Side-chain replacements in a nanobody against an actinomycete carrier domain

The target was a carrier domain-containing protein from Actinomycetes, possibly a single domain of it, with this sequence: MSSDVTHTPVGAVTGGIAGEVTLADVLDVVGTILGIEDRVGTFDAATPLFGTLPELDSLAVLELLTALEDRFGITVEDDEVTGGLLETAGTLHEFVRARTR

The binder was a nanobody that began as: QVQLVESGGGLVQPGGSLRLSCVASGFNFEEYIVIELGWFRQAPGKEREGLSLIKDLPGEGTSYSDSVKGRFTISRDNAKNTVYLQMNSLKPEDTAVYYCVADRLTPRGIRDYWGQGTQVTVSS

The predicted pose of the binder on its target:
Amino acid sequence: MSSDVTHTPVGAVTGGIAGEVTLADVLDVVGTILGIEDRVGTFDAATPLFGTLPELDSLAVLELLTALEDRFGITVEDDEVTGGLLETAGTLHEFVRARTR
Amino acid sequence: QVQLVESGGGLVQPGGSLRLSCVASGFNFEEYIVIELGWFRQAPGKEREGLSLIKDLPGEGTSYSDSVKGRFTISRDNAKNTVYLQMNSLKPEDTAVYYCVADRLTPRGIRDYWGQGTQVTVSS
């Protein structure tokens, strides 16, 4: 009986909460923008992005951020475009999720 | 508030050396995605000329214009938020105002910041 009063659903280990942006949702955009749709399925939260992934150059970063803003209805401020934002798939996911609640 | 402040300019004889410094404030080189850091110059009546750039992207690096290659060396000290230009074997043709530039990536495109410039005069 693990159904406590929180709204965390029982299946959360395999997916996100209903309506919440998941890592997979963000990685769909990454895959589309970078043209690596066939590879993003192997990514996890620890997968390095900027500085490691050769498809993610400066133009691709701009296109990716614009696509994330459009897809999830968020705004990325100028001072938020940092190496930390794009360090891993997980850091990018948490950034998007925090702004879509 | 972002500012770039150049220093180290002055009067020097031909064949001499100067070291320019550019200190950034309100702007952290290690934190932002910085596309380019570098130096430009503008002599009276001439167009602004790119001299040397450090590009902070994979597969890129340090570049120099042909007019200064072998004589000038760009470097950076991220802990001091500073970029340097070591200028050796100076010639009268190097007389100009020297500007520091930093380009960073934003969601809207590349935003550049320029210093006010420092005068370098090479004359006997």

The target site spanned helices and loops, combining nonpolar residues (Phe50, Val61, Leu62, Leu65, Val81) with acidic ones (Asp57, Glu69, Asp78, Asp79). The nanobody met it with all three binding loops, CDR1, CDR2 and CDR3. Numbering here is sequential along each chain and follows no antibody scheme. Every structure and binding effect described was computed, not measured. Each mutant was built on and compared with the incumbent, the best design up to that point.

The first mutant was Leu105Lys + Thr106Leu, in CDR3. Leu105 had rested against target Ser58 and Val61, and Thr106 against target Asp78. The mutant was a far better predicted binder and became the incumbent. Lys105 only grazed target Leu62, while Leu106 reached target Val81 as well as Asp78. Elsewhere, binder Ile33 gained a backbone hydrogen bond to target Val81 and binder Val34 met target Val61, although binder Pro107 left target Val76, Glu77 and Asp78. Better packing around target Val81 may explain the gain, but neither replacement was tested alone.

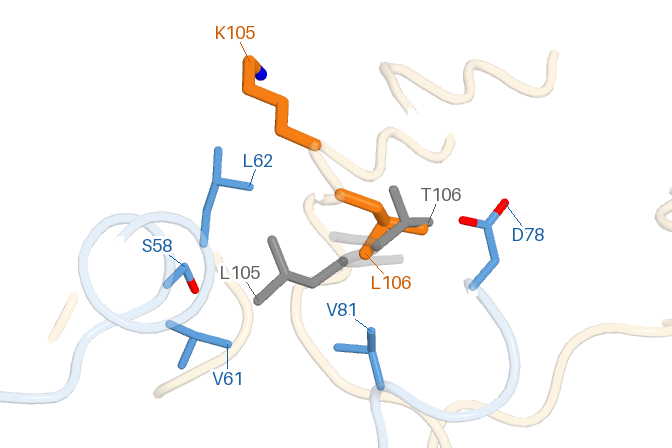
Leu105Lys + Thr106Leu, with old side chains gray, new ones orange, and target Ser58, Val61, Leu62, Asp78 and Val81 blue. Here and below, any dashes link polar atoms that lie close in one sampled model; the text counts only contacts that most of the models share.

Ile33Leu changed a CDR1 residue that lay against target Phe50, Val81 and Thr82. It was computed to be strongly unfavorable. Leucine kept those neighbors and the backbone hydrogen bond, and added target Gly83 and Leu86, so the contacts did not explain the loss. Isoleucine branches nearer the backbone, which may have helped shape the loop.

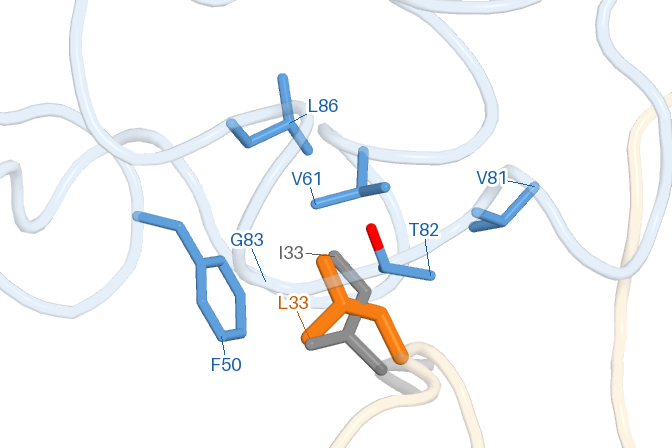
Ile33Leu beside target Phe50, Val81, Thr82, Gly83 and Leu86.

Leu57Phe + Lys105Leu altered the CDR2 leucine touching target Phe50 and the lysine near target Leu62. This mutant was inferior by the score. Phe57 stayed on target Phe50 and Leu105 met target Val61, Leu62 and Val81, but binder Ile33 lost its packing and hydrogen bond with target Val81. The added CDR3 contact possibly came at the expense of CDR1.

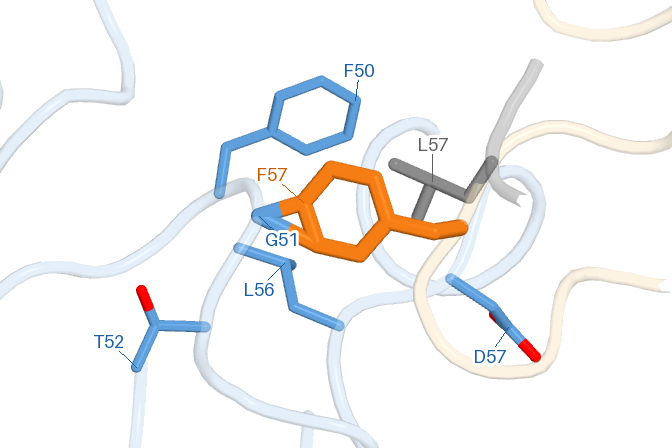
Leu57Phe near target Phe50, Gly51, Leu56 and Asp57.

Arg111Lys replaced a CDR3 arginine that formed a salt bridge with target Asp78. It was predicted to be about neutral, and the incumbent stayed. Lysine made the same bridge, suggesting that positive charge mattered more here than the group carrying it.

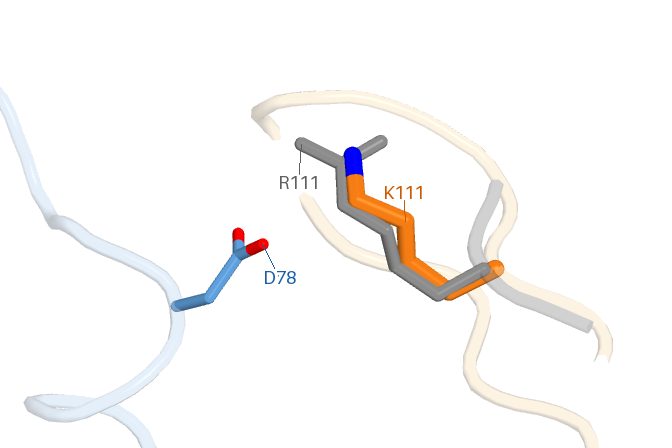
Arg111Lys with target Asp78.

Leu57Phe was then tried alone, again changing the leucine on target Phe50. The result was a much poorer predicted binder. The ring lay against target Asp57 and Ser58 instead of Phe50, probably a poor exchange for a nonpolar side chain. Because the earlier double mutant had suffered less, Lys105Leu was unlikely to have caused that setback.

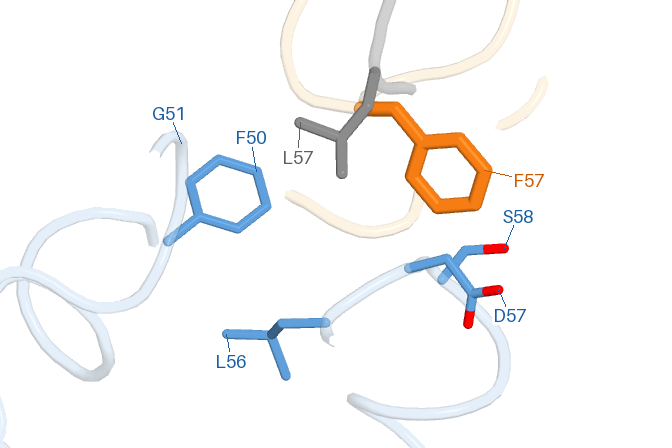
Leu57Phe among target Phe50, Asp57 and Ser58.

Glu60Lys + Arg111Glu reversed two charges. Glu60, in CDR2, had hydrogen-bonded to target Ser58 while sitting near the like charge of target Asp57, and Arg111 had paired with target Asp78. The combination was predicted to be severely deleterious. No reliable bound arrangement emerged. Putting a carboxylate opposite target Asp78, or losing the hydrogen bonds, could have outweighed any relief of repulsion.

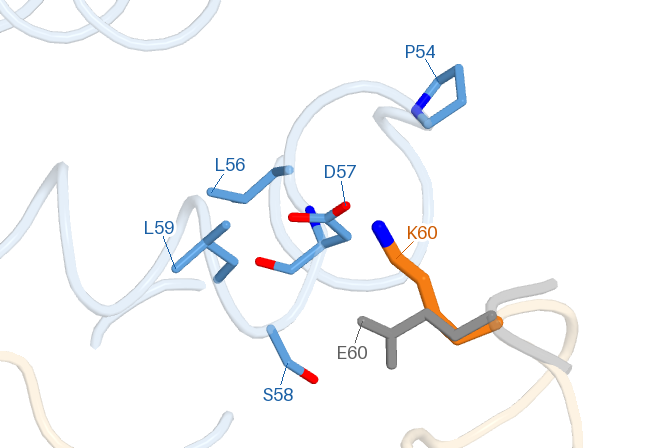
Glu60Lys laid onto the incumbent's pose, near target Asp57, Ser58 and Leu59.

Tyr32Arg + Glu60Arg replaced that same glutamate and the CDR1 tyrosine covering target Asp79 and Thr82. By the score, the mutant was far inferior. Its position on the target was uncertain. Nearby acidic residues were apparently not enough to make this pair of arginines fit.

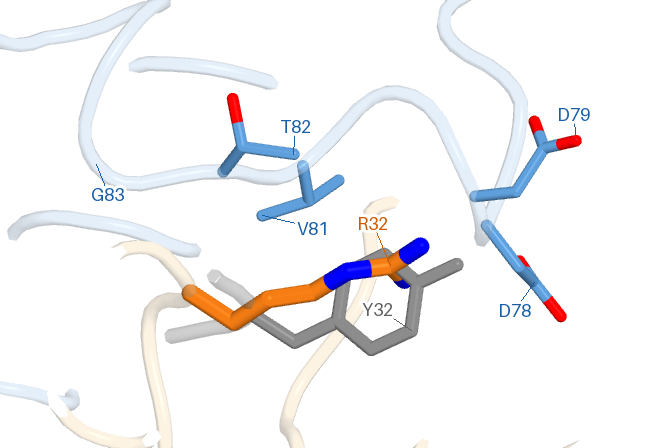
Tyr32Arg beside target Asp78, Asp79 and Thr82.

Leu106Val shortened the side chain touching target Asp78 and Val81. This was computed to be highly unfavorable, and the complex could not be modelled with confidence. Valine is also nonpolar, so leucine's reach or shape probably mattered.

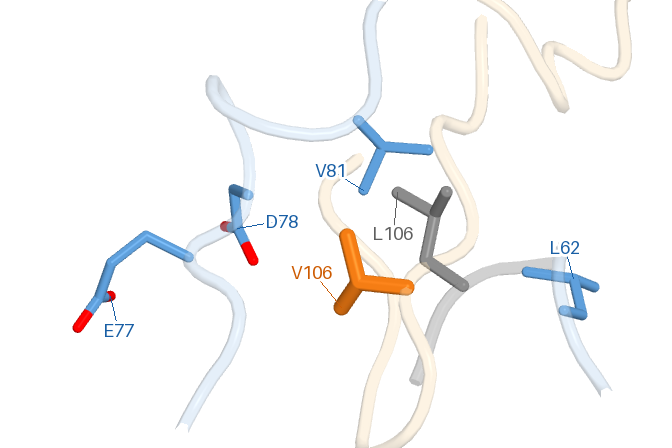
Leu106Val with target Leu62, Asp78 and Val81.

Leu57Tyr + Arg108His changed the leucine on target Phe50 and a CDR3 arginine. Arg108 had formed a salt bridge with target Glu69, touched target Thr75 and Asp78, and hydrogen-bonded to the backbone of target Val76. A far poorer predicted binder resulted. Tyr57 spread over target Phe50, Pro54, Leu56 and Asp57 and bonded to the backbone of target Leu53. His108 kept the backbone bond but offered target Glu69 a hydrogen bond in place of the bridge. Histidine is mostly uncharged, so the lost ion pair was a plausible cause, though tyrosine's bulk may have contributed.

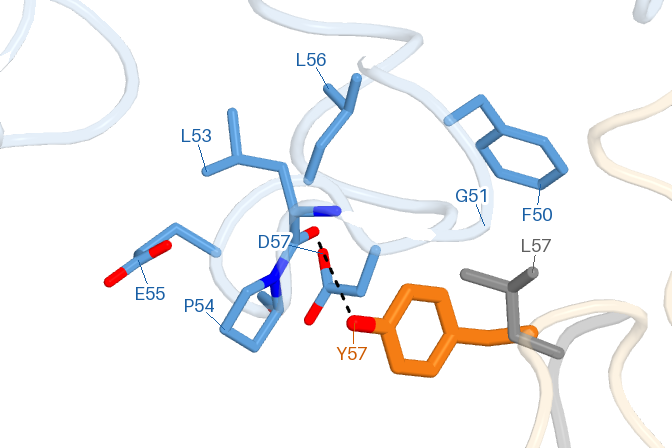
Leu57Tyr near target Phe50, Leu53, Pro54, Leu56 and Asp57.

Asp56Trp enlarged a CDR2 residue that only brushed target Phe50 and Ser58. It was predicted to be strongly deleterious. There was no trustworthy complex to inspect, but the position may have lacked room for an indole ring.

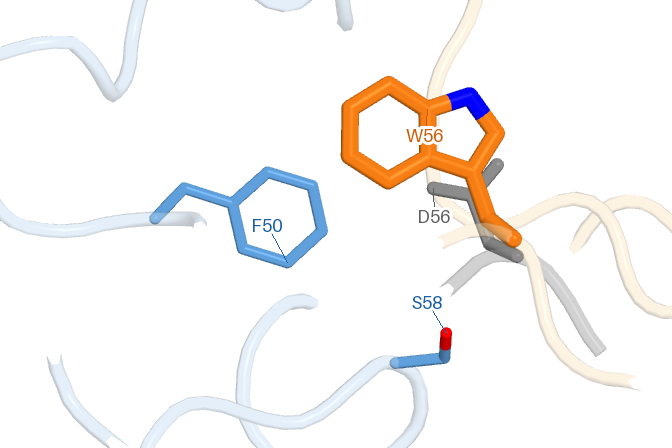
Asp56Trp with target Phe50 and Ser58.

Asp56Phe + Leu57Met changed two adjacent binder residues beside target Phe50. The pair proved greatly inferior by the score, and its binding mode was unresolved. Removing the aspartate may have disturbed CDR2, while methionine's own effect remained unknown.

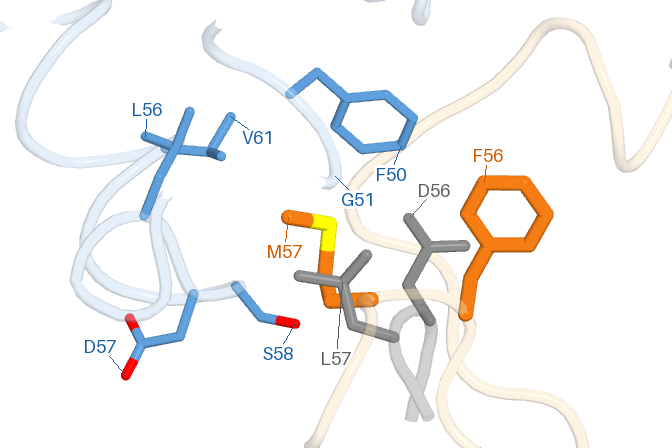
Asp56Phe + Leu57Met near target Phe50, Gly51, Ser58 and Val61.

Glu31Asn + Ile33Lys altered CDR1, where Glu31 touched target Thr82 and shared a backbone hydrogen bond with target Gly83, and Ile33 lay on target Phe50, Val81 and Thr82. Together they were computed to be very unfavorable. The nanobody could not be placed reliably. Burying lysine's charge among nonpolar groups was a likely cost, though it was not tested separately.

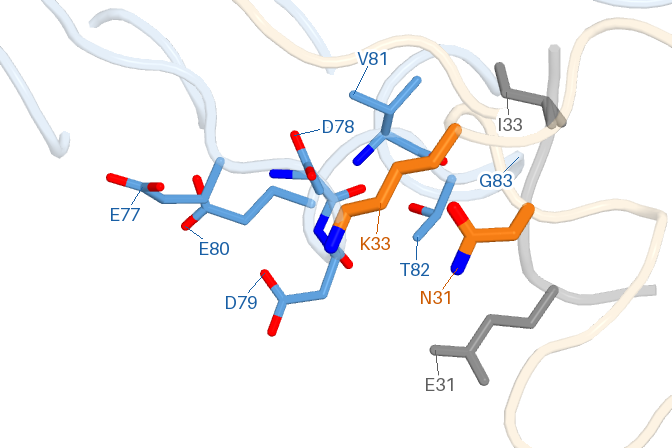
Glu31Asn + Ile33Lys laid onto the incumbent's pose, beside target Asp79, Val81, Thr82 and Gly83.

Pro58Ile + Leu106Thr replaced a CDR2 proline with no consistent target contact and the leucine on target Asp78 and Val81. This made a much poorer predicted binder, with no dependable contacts to read. Threonine shares valine's short, branched shape, so the result fitted a need for reach at position 106, but losing proline could also have loosened CDR2.

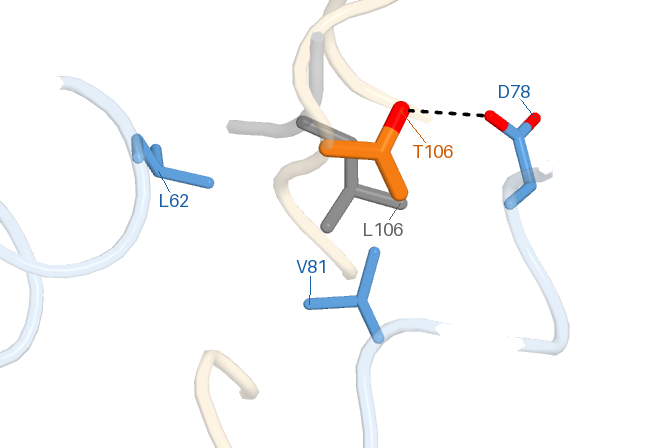
Leu106Thr with target Leu62, Asp78 and Val81.

Asp56Thr + Lys105His changed two residues in glancing contact, the first with target Phe50 and Ser58, the second with target Leu62. The mutant was far inferior by the score and had no well-defined placement. Threonine is small, so if position 56 was responsible, the loss of aspartate offered a better common explanation than bulk.

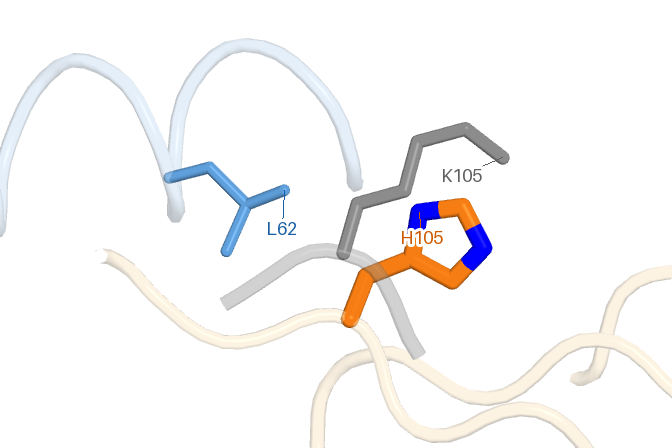
Lys105His beside target Leu62.

Tyr32Asn + Pro107Ala removed the aromatic ring on target Asp79 and Thr82 and the CDR3 proline on target Leu62 and Leu65. The effect was predicted to be highly deleterious. The modelled complex was too uncertain to interpret, but both replacements reduced the surface available for packing, and either may have mattered.

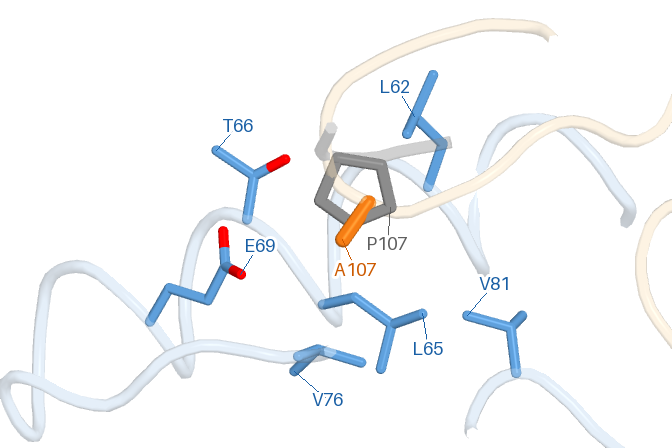
Pro107Ala among target Leu62, Leu65, Val76 and Val81.

Arg108Gln put a neutral amide in place of the arginine bridging to target Glu69. It was computed to be strongly unfavorable, leaving no credible bound structure. Glutamine can donate hydrogen bonds, so this single replacement pointed to arginine's charge or length, in agreement with the histidine mutant.

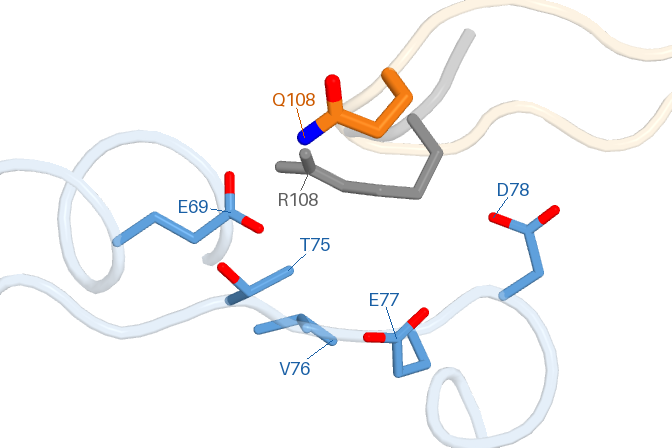
Arg108Gln with target Glu69, Thr75, Val76 and Asp78.

Glu31Ile replaced the glutamate that touched target Thr82 and bonded through its backbone to target Gly83. It was predicted to be beneficial, and the mutant became the incumbent. Ile31 kept both interactions, while binder Asp56 settled onto target Phe50 and binder Leu57 reached target Gly51. The unchanged local contacts did not explain the gain, though removing a negative charge near an acidic target may have helped.

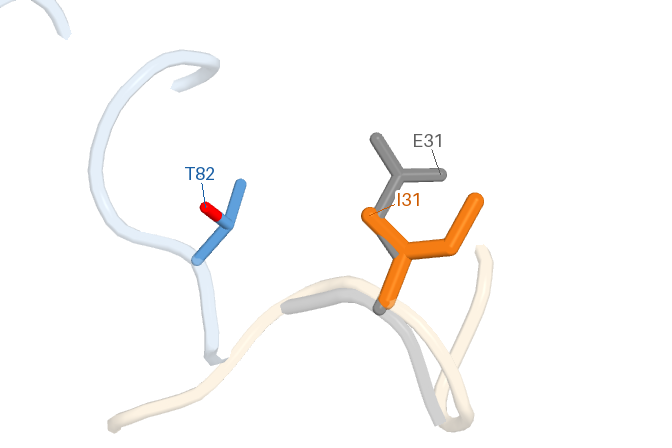
Glu31Ile beside target Thr82.

The best design overall carried Glu31Ile + Leu105Lys + Thr106Leu. It was a far better predicted binder than the start, with a confidently modelled interface, and its sequence was: QVQLVESGGGLVQPGGSLRLSCVASGFNFEIYIVIELGWFRQAPGKEREGLSLIKDLPGEGTSYSDSVKGRFTISRDNAKNTVYLQMNSLKPEDTAVYYCVADRKLPRGIRDYWGQGTQVTVSS

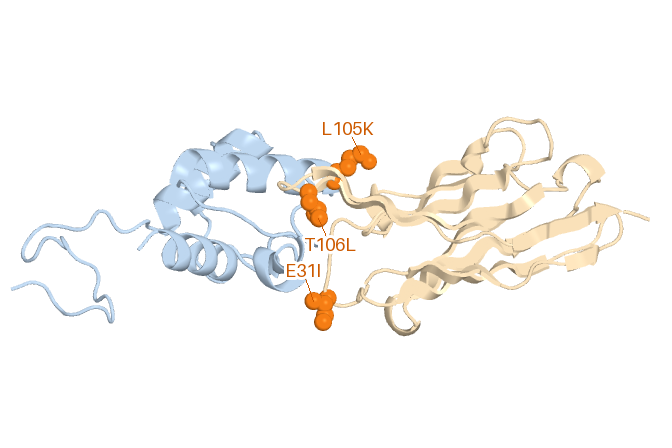
The final complex, with the target pale blue, the binder pale orange, and the side chains of Glu31Ile + Leu105Lys + Thr106Leu as orange spheres.

The predictions favored closely fitted nonpolar side chains on the target's hydrophobic surface: binder Ile33 and Leu57 on target Phe50, binder Ile33 and Leu106 on target Val81, and, less directly supported, binder Pro107 on target Leu62 and Leu65. In CDR1 they preferred isoleucine to glutamate at position 31, with binder Tyr32 retained and backbone hydrogen bonds to target Val81 and Gly83. They also favored positive charges at particular places, namely arginine at binder position 108 for target Glu69, and arginine or lysine at 111 for target Asp78.

The predictions argued against an aromatic ring at binder position 57, a shorter side chain at 106, a neutral one at 108, and even leucine at 33. Every mutant that replaced binder Asp56 or Glu60 also fell behind, although most carried a second replacement. Additional contacts alone did not ensure better predicted binding, which seemed to depend on the shape and charge of the side chains making them.